The target, a glutaredoxin family protein from Gammaproteobacteria: MAAAALQLFSRRGCHLCEDFERALQAWLEVHAPGLALEVIDIDGDEDLRKRYNADVPLLMLGDRLVLQYFFESDRMAQVVRQHV

The starting antibody Fv: VH: QVQLVQSGAEVKKPGSSVKVSCKASGGIIGDFAISWVRQAPGQGLEWMGWIIPIDGTTNYAQKFQGRVIITADESSNTAYMELNSLKSEDTAVYYCAKENILWKDGIVSPADGALGIWGQGTMVTVSS VL: DIVLTQTPLSLPVSLGDQASISCRSSQSILNEYGHSLLHWYLQKPGQSPKLLIYKVSNQHSGVPDRFSGSGSGTDFTLKISRVEAEDLGVYFCSQGLEDYPVTFGAGTKLELK

This is the structural model for those sequences.
Amino acid sequence: MAAAALQLFSRRGCHLCEDFERALQAWLEVHAPGLALEVIDIDGDEDLRKRYNADVPLLMLGDRLVLQYFFESDRMAQVVRQHV
Amino acid sequence: QVQLVQSGAEVKKPGSSVKVSCKASGGIIGDFAISWVRQAPGQGLEWMGWIIPIDGTTNYAQKFQGRVIITADESSNTAYMELNSLKSEDTAVYYCAKENILWKDGIVSPADGALGIWGQGTMVTVSS
Amino acid sequence: DIVLTQTPLSLPVSLGDQASISCRSSQSILNEYGHSLLHWYLQKPGQSPKLLIYKVSNQHSGVPDRFSGSGSGTDFTLKISRVEAEDLGVYFCSQGLEDYPVTFGAGTKLELK
């Protein structure tokens, strides 16, 4: 079974986004190294900008909203546990 | 994608109660909040309250406090709204709707009040 | 409670027209993250409401580009650049500020002349 990928909708020059990505990558390396992460720059696509401008950083797993704005390790553990 | 499917229409007498179900599919009810909104015939939308199923917290509009009970069952992926002491003015279509939640500092709360997915509605008619 | 006042209540149009709907809040609906929590819905006859625009200007998934939202403070606007038949129905604004009950505007009926 192909592993599902996390998608982090993000923006360059956004301190919340940079902090979130750093915390997420560190957590994944320790707790879920096999779970892929795709970082998506919303400013690279007009439609993404219109869709997500006020939402970033936004972490999705498929259609599932995992976290928004702030990294939360307990929520990440919950989601990963359910994903196994 | 998340879908919300509600129970069927009900005809009730004044003074009785109704319990409407809202089953989620394509998603886990513990990932979001469920709001209940009603619409009397020819009228606008009226928010009744919400539940965050993951921690069981609820918030009810003051107008319905004491008459409405909103619950959720994560094992069946279903939310419920019970309205007691029905009156003729409670005749309306009752909707459940999905609202995103925000996780911060170990606390879960509604994110922004945007209702992104709605059930099909349940007509409740209260008549003698 | 936060009151939302929509204008107009009825908006007759011809297909292809530009349409503009106003929503004014009785107080600020700005949250602690700097976003005004103003949302727009369309309810077509016999259907559930559907989210179009959230947090003033963010397009909900699947919503055509002809819909756009703008505004700041207490004044907000939904625009439809070219009205199509499928756009007819009642438009509601709503607000979702956390410490207040969710409220809706009275609705604007977009209908053919």

HC and LC mark the antibody's heavy and light chains, each numbered sequentially, and residues without a chain label belong to the target.

The site ran from a strand (Arg64 to Gln68) through a loop carrying Tyr69, Phe70 and Glu72 to the helical Arg75, and was contacted largely by CDR-H3. LC met the aromatic loop and a mostly polar patch from Lys50 to Asp55. Every structure and binding effect here was computed, not measured. Each mutant was compared with the reference, the best design up to that point.

## Mutant 1

HC W103Y with LC I29V was predicted to leave binding about unchanged, so the starting design remained the reference. In CDR-H3, HC Tyr103 packed against Leu67, Glu72 and Arg75 as the tryptophan had, and added a hydrogen bond to Arg75. LC position 29 made no lasting target contact either way.

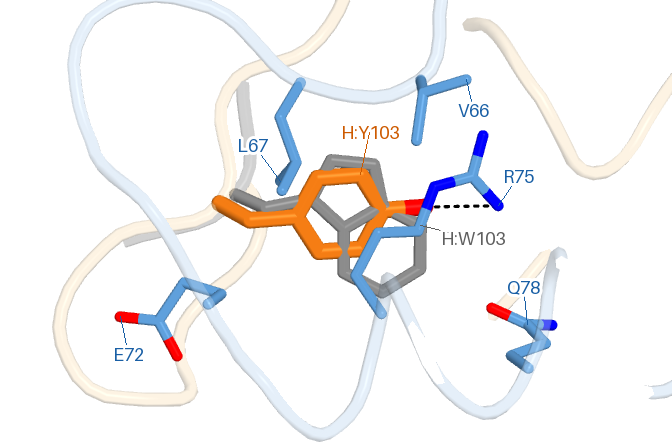
HC W103Y near Leu67, Glu72 and Arg75, with the old side chain gray, the new one orange and the target blue. Only one of the repeated predictions is pictured each time, with dashes for its possible hydrogen bonds; a bond that most other predictions lack is treated as absent in the text.

## Mutant 2

HC I54K and G106K with LC H35Q and K55E were predicted to impair binding severely, and no reliable pose emerged. In CDR-L2, LC Lys55 had formed a salt bridge with Asp55, which a glutamate would probably repel. LC His35 had hydrogen-bonded to Ala54 and Tyr69, and the HC Gly106 backbone to Glu72, so several contacts were at risk together.

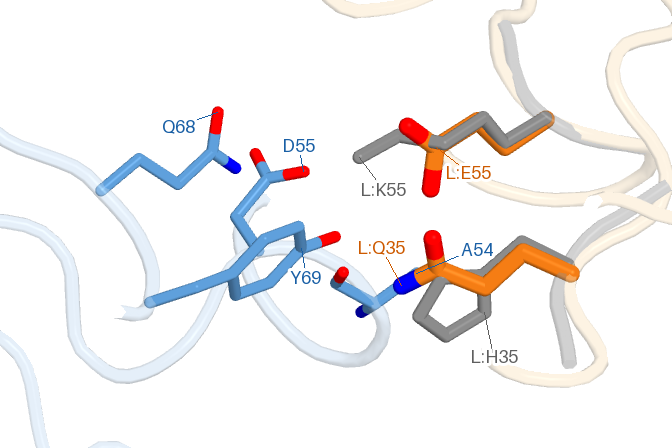
LC K55E and H35Q laid onto the reference pose, near Ala54, Asp55 and Tyr69.

## Mutant 3

The combination of HC D31E, I101L and L102W with LC Y54L was computed to be strongly unfavorable, leaving the pose uncertain. HC Asp31 in CDR-H1 had paired with Arg64 and Arg75, and HC Leu102 had rested on Gln68 and Tyr69. A longer acid or a bulky indole may have fitted poorly, though neither was tested separately.

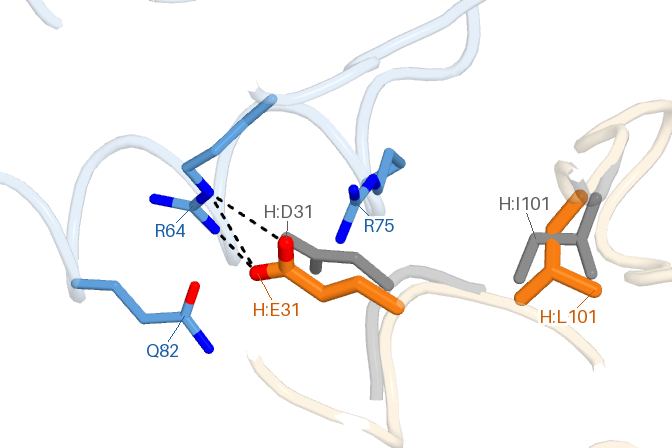
HC D31E and I101L with Arg64, Arg75 and Gln82.

## Mutant 4

HC G106A plus LC S57Q, N58R and S61G was predicted to impair binding greatly, with no dependable pose. In CDR-L2, LC Asn58 had hydrogen-bonded to the backbone of Asn53 and Ala54. Arginine may have been too long for that role, and it brought positive charge toward Lys50 and Arg51.

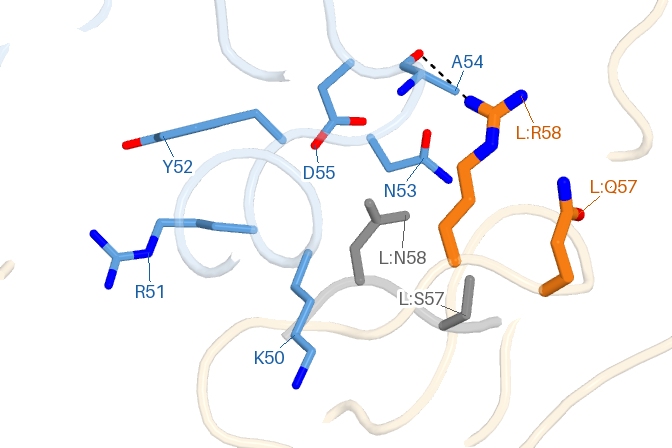
LC N58R and S57Q beside the stretch from Lys50 to Asp55.

## Mutant 5

Pairing HC W103Y with HC A111I was computed to be favorable, and this became the reference. HC Tyr103 again hydrogen-bonded to Arg75. In CDR-H3, HC Ala111 had only grazed Gln68, whereas isoleucine packed against it as HC Leu102 lost that contact. Since W103Y had appeared in the neutral first mutant, the larger side chain at HC 111 was the likelier source of the gain.

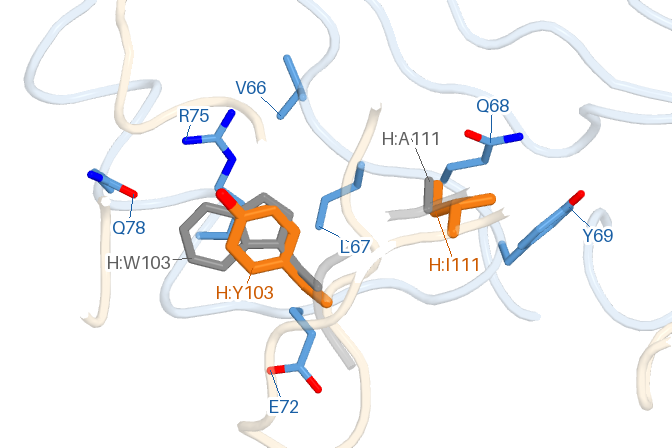
HC W103Y and A111I with Leu67, Gln68, Glu72 and Arg75.

## Mutant 6

HC I28Q, I54L and D105S with LC H35L made little predicted difference and were not kept. Serine at HC 105 removed a negative charge near Glu72, but also lost a backbone hydrogen bond to it. LC Leu35 only brushed Ala54 and Tyr69, where histidine had packed. Small gains and losses may have cancelled.

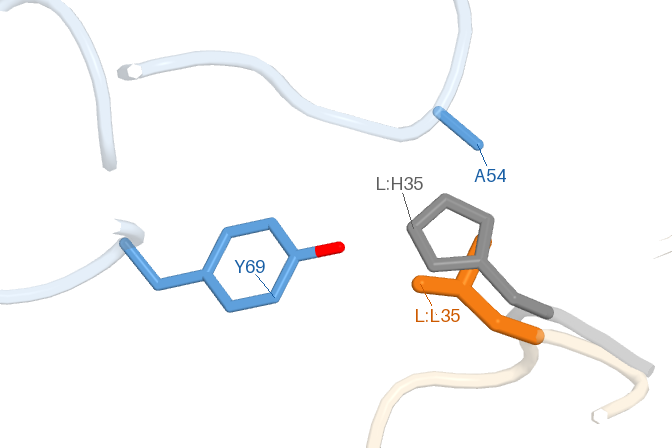
LC H35L beside Ala54 and Tyr69.

## Mutant 7

For HC I28L, D105I and I111N with LC Y33E, the computed effect was very unfavorable. HC Asn111 traded packing on Gln68 for a hydrogen bond, and HC Ile105 lost the backbone bond to Glu72. In CDR-L1, LC Glu33 lay against Tyr69 and Phe70, where tyrosine had packed on Phe70. Placing polar groups on this aromatic surface probably cost more in lost hydration than it returned.

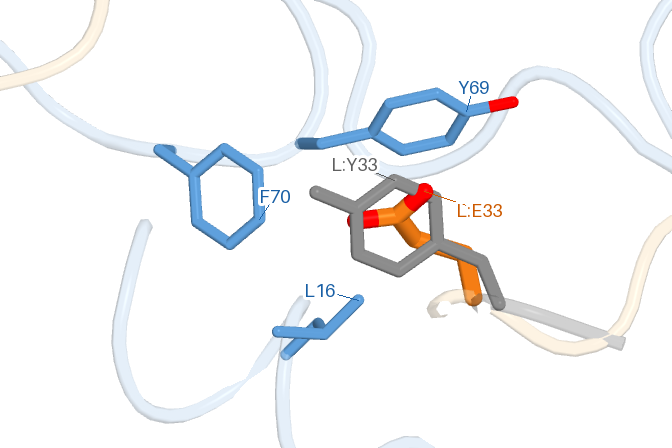
LC Y33E with Leu16, Tyr69 and Phe70.

## Mutant 8

HC G116D with LC I29L, Y33W and H35Y was predicted to improve binding, and all were carried forward. LC Trp33 kept the packing on Phe70 with a broader ring, a plausible benefit. However, LC Tyr35 touched the target less than histidine had, and LC Lys55 and LC Asn58 each lost a contact with Ala54. The other mutations made no steady contact, leaving the gain largely unexplained.

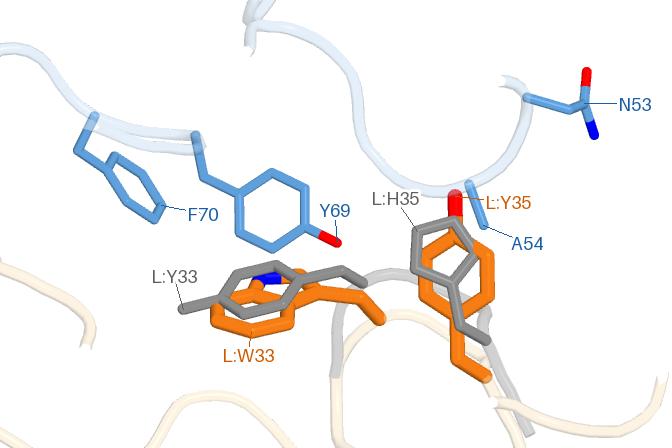
LC Y33W and H35Y near Ala54, Tyr69 and Phe70.

## Mutant 9

HC N100D with L102F was computed to be highly unfavorable and gave no trustworthy pose. In CDR-H3, HC Asn100 had packed on Leu65, and HC Leu102 on Tyr69 and Phe70. A charge against leucine, or a rigid ring in space fitted to an aliphatic chain, could each have been responsible.

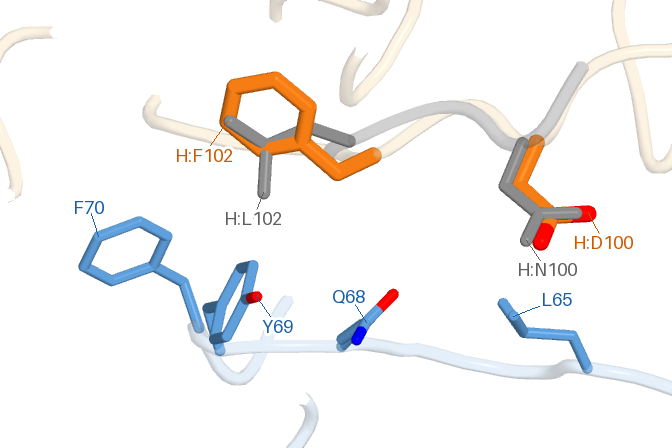
HC L102F and N100D with Leu65, Tyr69 and Phe70.

## Mutant 10

HC I28T and K104Y with LC Y35F and D99P were predicted to impair binding. HC Thr28 gave up the isoleucine's packing on Arg64. HC Tyr104 still lay on Phe70, but lacked the lysine's positive charge, which may have suited nearby Glu72. New packing between LC Phe35 and Tyr69 did not rescue the set.

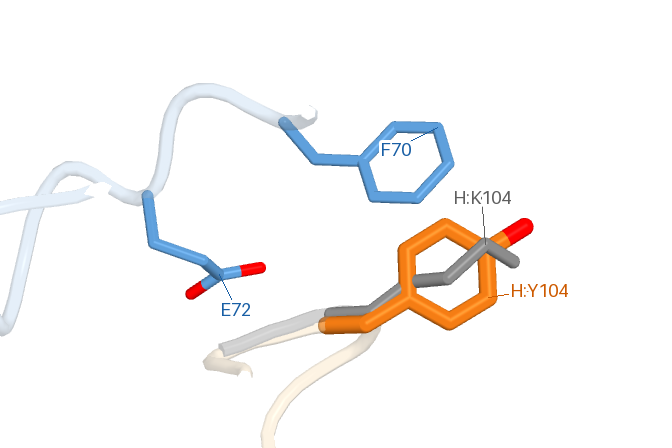
HC K104Y beside Phe70 and Glu72.

## Mutant 11

Combining HC L102A and LC Y54T was computed to be unfavorable. Alanine no longer reached Tyr69 and Phe70, presumably leaving a hydrophobic gap. In the framework, LC Thr54 lost the tyrosine's packing and hydrogen bond with Asp55. Nearby LC contacts rearranged, with LC Lys55 losing its hydrogen bonds to Ala54 and Tyr69.

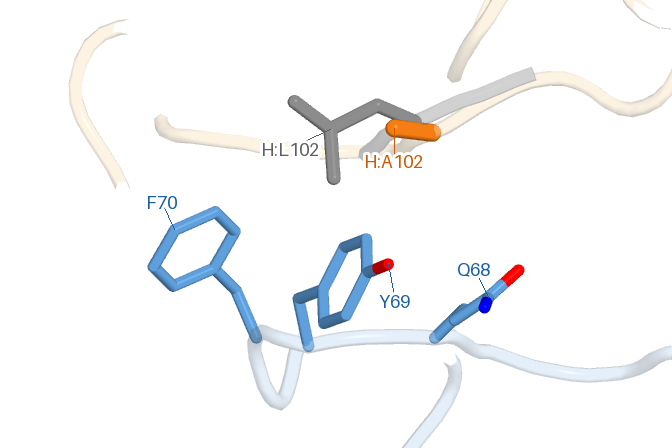
HC L102A with Gln68, Tyr69 and Phe70.

## Mutant 12

A large predicted impairment of binding followed HC L102Y and Y103F with LC W33Y and V102F. HC Tyr102 kept Phe70 but lost Tyr69. HC Phe103 packed as before but, lacking a hydroxyl, lost the hydrogen bond to Arg75. LC Tyr33 still met Phe70, and LC Phe102 made no stable target contact.

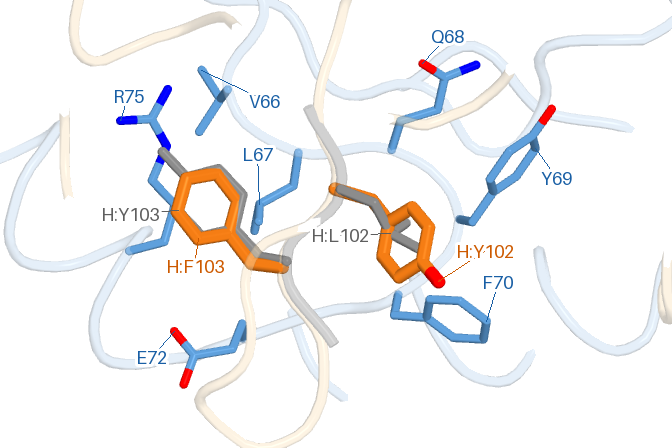
HC Y103F and L102Y near Leu67, Tyr69, Phe70 and Arg75.

## Mutant 13

HC I29L and F32Y with LC Y54S and H60Y were predicted to improve binding, giving a new reference. None of the new side chains steadily touched the target, and LC Ser54 gave up the contacts with Asp55. Yet LC Trp33 and LC Tyr35 gained packing on Tyr69, and LC Lys55 exchanged hydrogen bonds for packing on Ala54, so the benefit may have been indirect. LC Tyr54 thus looked dispensable, pointing to HC L102A as the likelier problem in mutant 11.

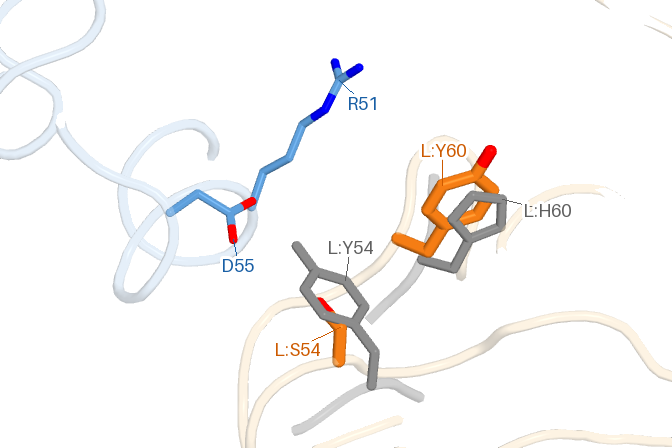
LC Y54S and H60Y near Arg51 and Asp55.

## Mutant 14

HC L102Y, Y103F and I111L with LC W33Y were computed to be strongly unfavorable. HC Leu111 preserved the packing on Gln68 and Tyr69. The other mutations, shared with mutant 12, again removed the hydrogen bond to Arg75 and the contact of HC 102 with Tyr69. LC Tyr33 also reached only Phe70, whereas tryptophan had spanned Leu16, Tyr69 and Phe70.

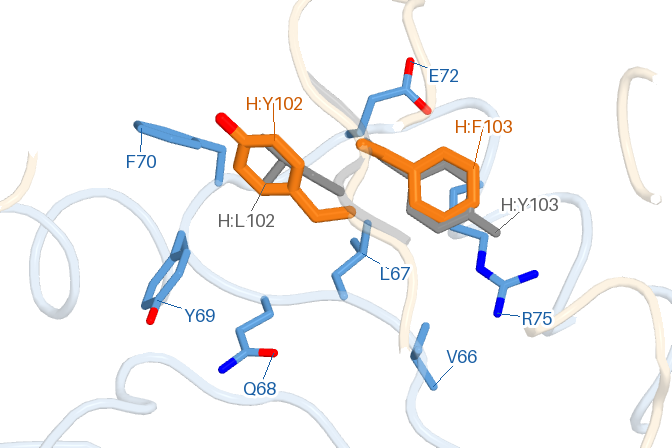
HC Y103F and L102Y with Leu67, Tyr69, Phe70 and Arg75.

## Mutant 15

With HC I54Y and Y103D plus LC W33F and Y35L, binding was predicted to be heavily impaired. HC Asp103 lost Leu67 and Arg75 and sat close to Glu72, probably replacing good packing with repulsion. Both smaller LC side chains also lost their packing on Tyr69.

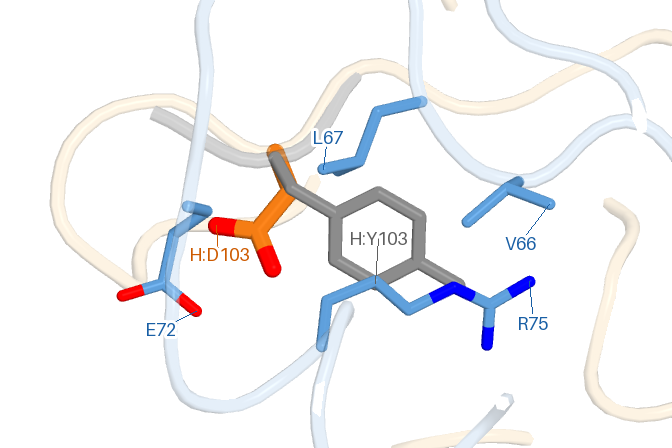
HC Y103D with Leu67, Glu72 and Arg75.

## Mutant 16

HC I54L, Y103I and G106S with LC Y35D were computed to be very unfavorable. HC Ile103 packed on the same residues as tyrosine but could not hydrogen-bond to Arg75, while HC 106 still only skimmed Glu72. LC Asp35 scarcely reached Ala54 and Tyr69, and LC Trp33 also lost Tyr69, leaving that ring less well covered.

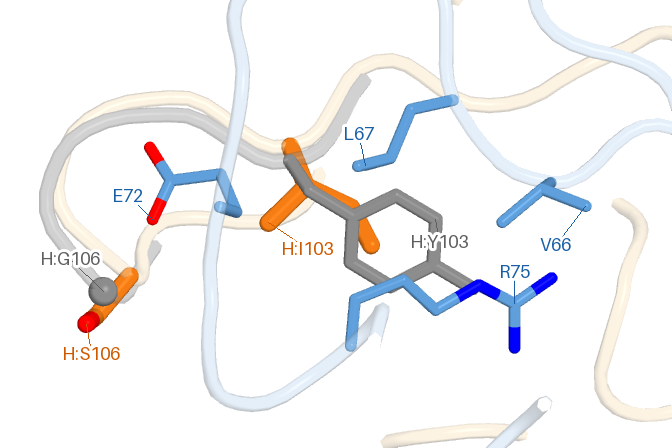
HC Y103I and G106S near Leu67, Glu72 and Arg75.

## Mutant 17

HC Y103K with LC N58I was predicted to impair binding drastically, and no convincing pose was found. Lysine might have complemented Glu72, but it removed the ring and risked repelling Arg75. Isoleucine lacked the amide of LC Asn58, a residue that had hydrogen-bonded to Asp55 and the backbone of Asn53 and Ala54.

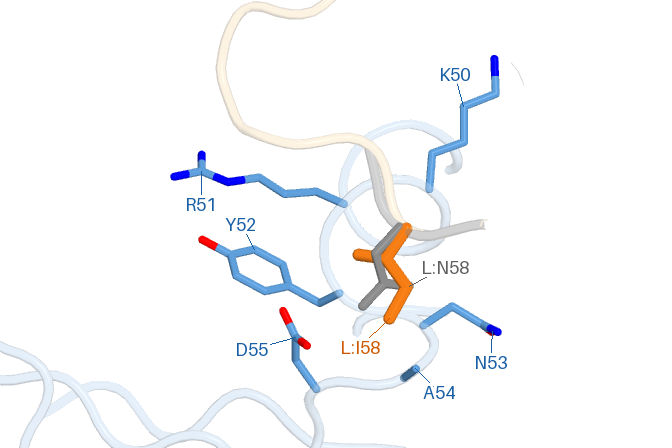
LC N58I laid onto the reference pose, near Asn53, Ala54 and Asp55.

## What the target wants

Mutant 13 was the best design overall, with a confidently modelled interface and far better predicted binding than the start. It carried HC I29L, F32Y, W103Y, A111I and G116D, and LC I29L, Y33W, H35Y, Y54S and H60Y.

Its sequence: VH: QVQLVQSGAEVKKPGSSVKVSCKASGGILGDYAISWVRQAPGQGLEWMGWIIPIDGTTNYAQKFQGRVIITADESSNTAYMELNSLKSEDTAVYYCAKENILYKDGIVSPIDGALDIWGQGTMVTVSS VL: DIVLTQTPLSLPVSLGDQASISCRSSQSLLNEWGYSLLHWYLQKPGQSPKLLISKVSNQYSGVPDRFSGSGSGTDFTLKISRVEAEDLGVYFCSQGLEDYPVTFGAGTKLELK

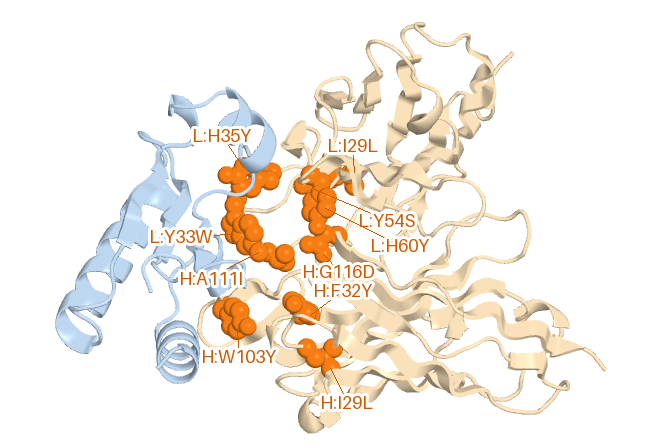
The final complex, with the target pale blue, the binder pale orange and side chains that differ from the start as orange spheres.

The predictions favored hydrophobic cover around Tyr69 and Phe70: leucine at HC 102, a larger aliphatic residue at HC 111, and tryptophan and tyrosine at LC 33 and 35. HC 103 suited an aromatic with a polar group, lying across Leu67, Glu72 and Arg75. Around this core, the best design retained HC Asn100 on Leu65, HC Lys104 on Phe70, HC Asp31 paired with Arg64 and Arg75, LC Lys55 paired with Asp55, and the compact amide of LC Asn58 by Asn53 and Ala54.

Because mutations came in groups, the cautions are inferences. The predictions argued against acids facing the aromatic loop, alanine or aromatics at HC 102, charged or aliphatic residues at HC 103, and replacing HC Gly106, LC Lys55 or LC Asn58.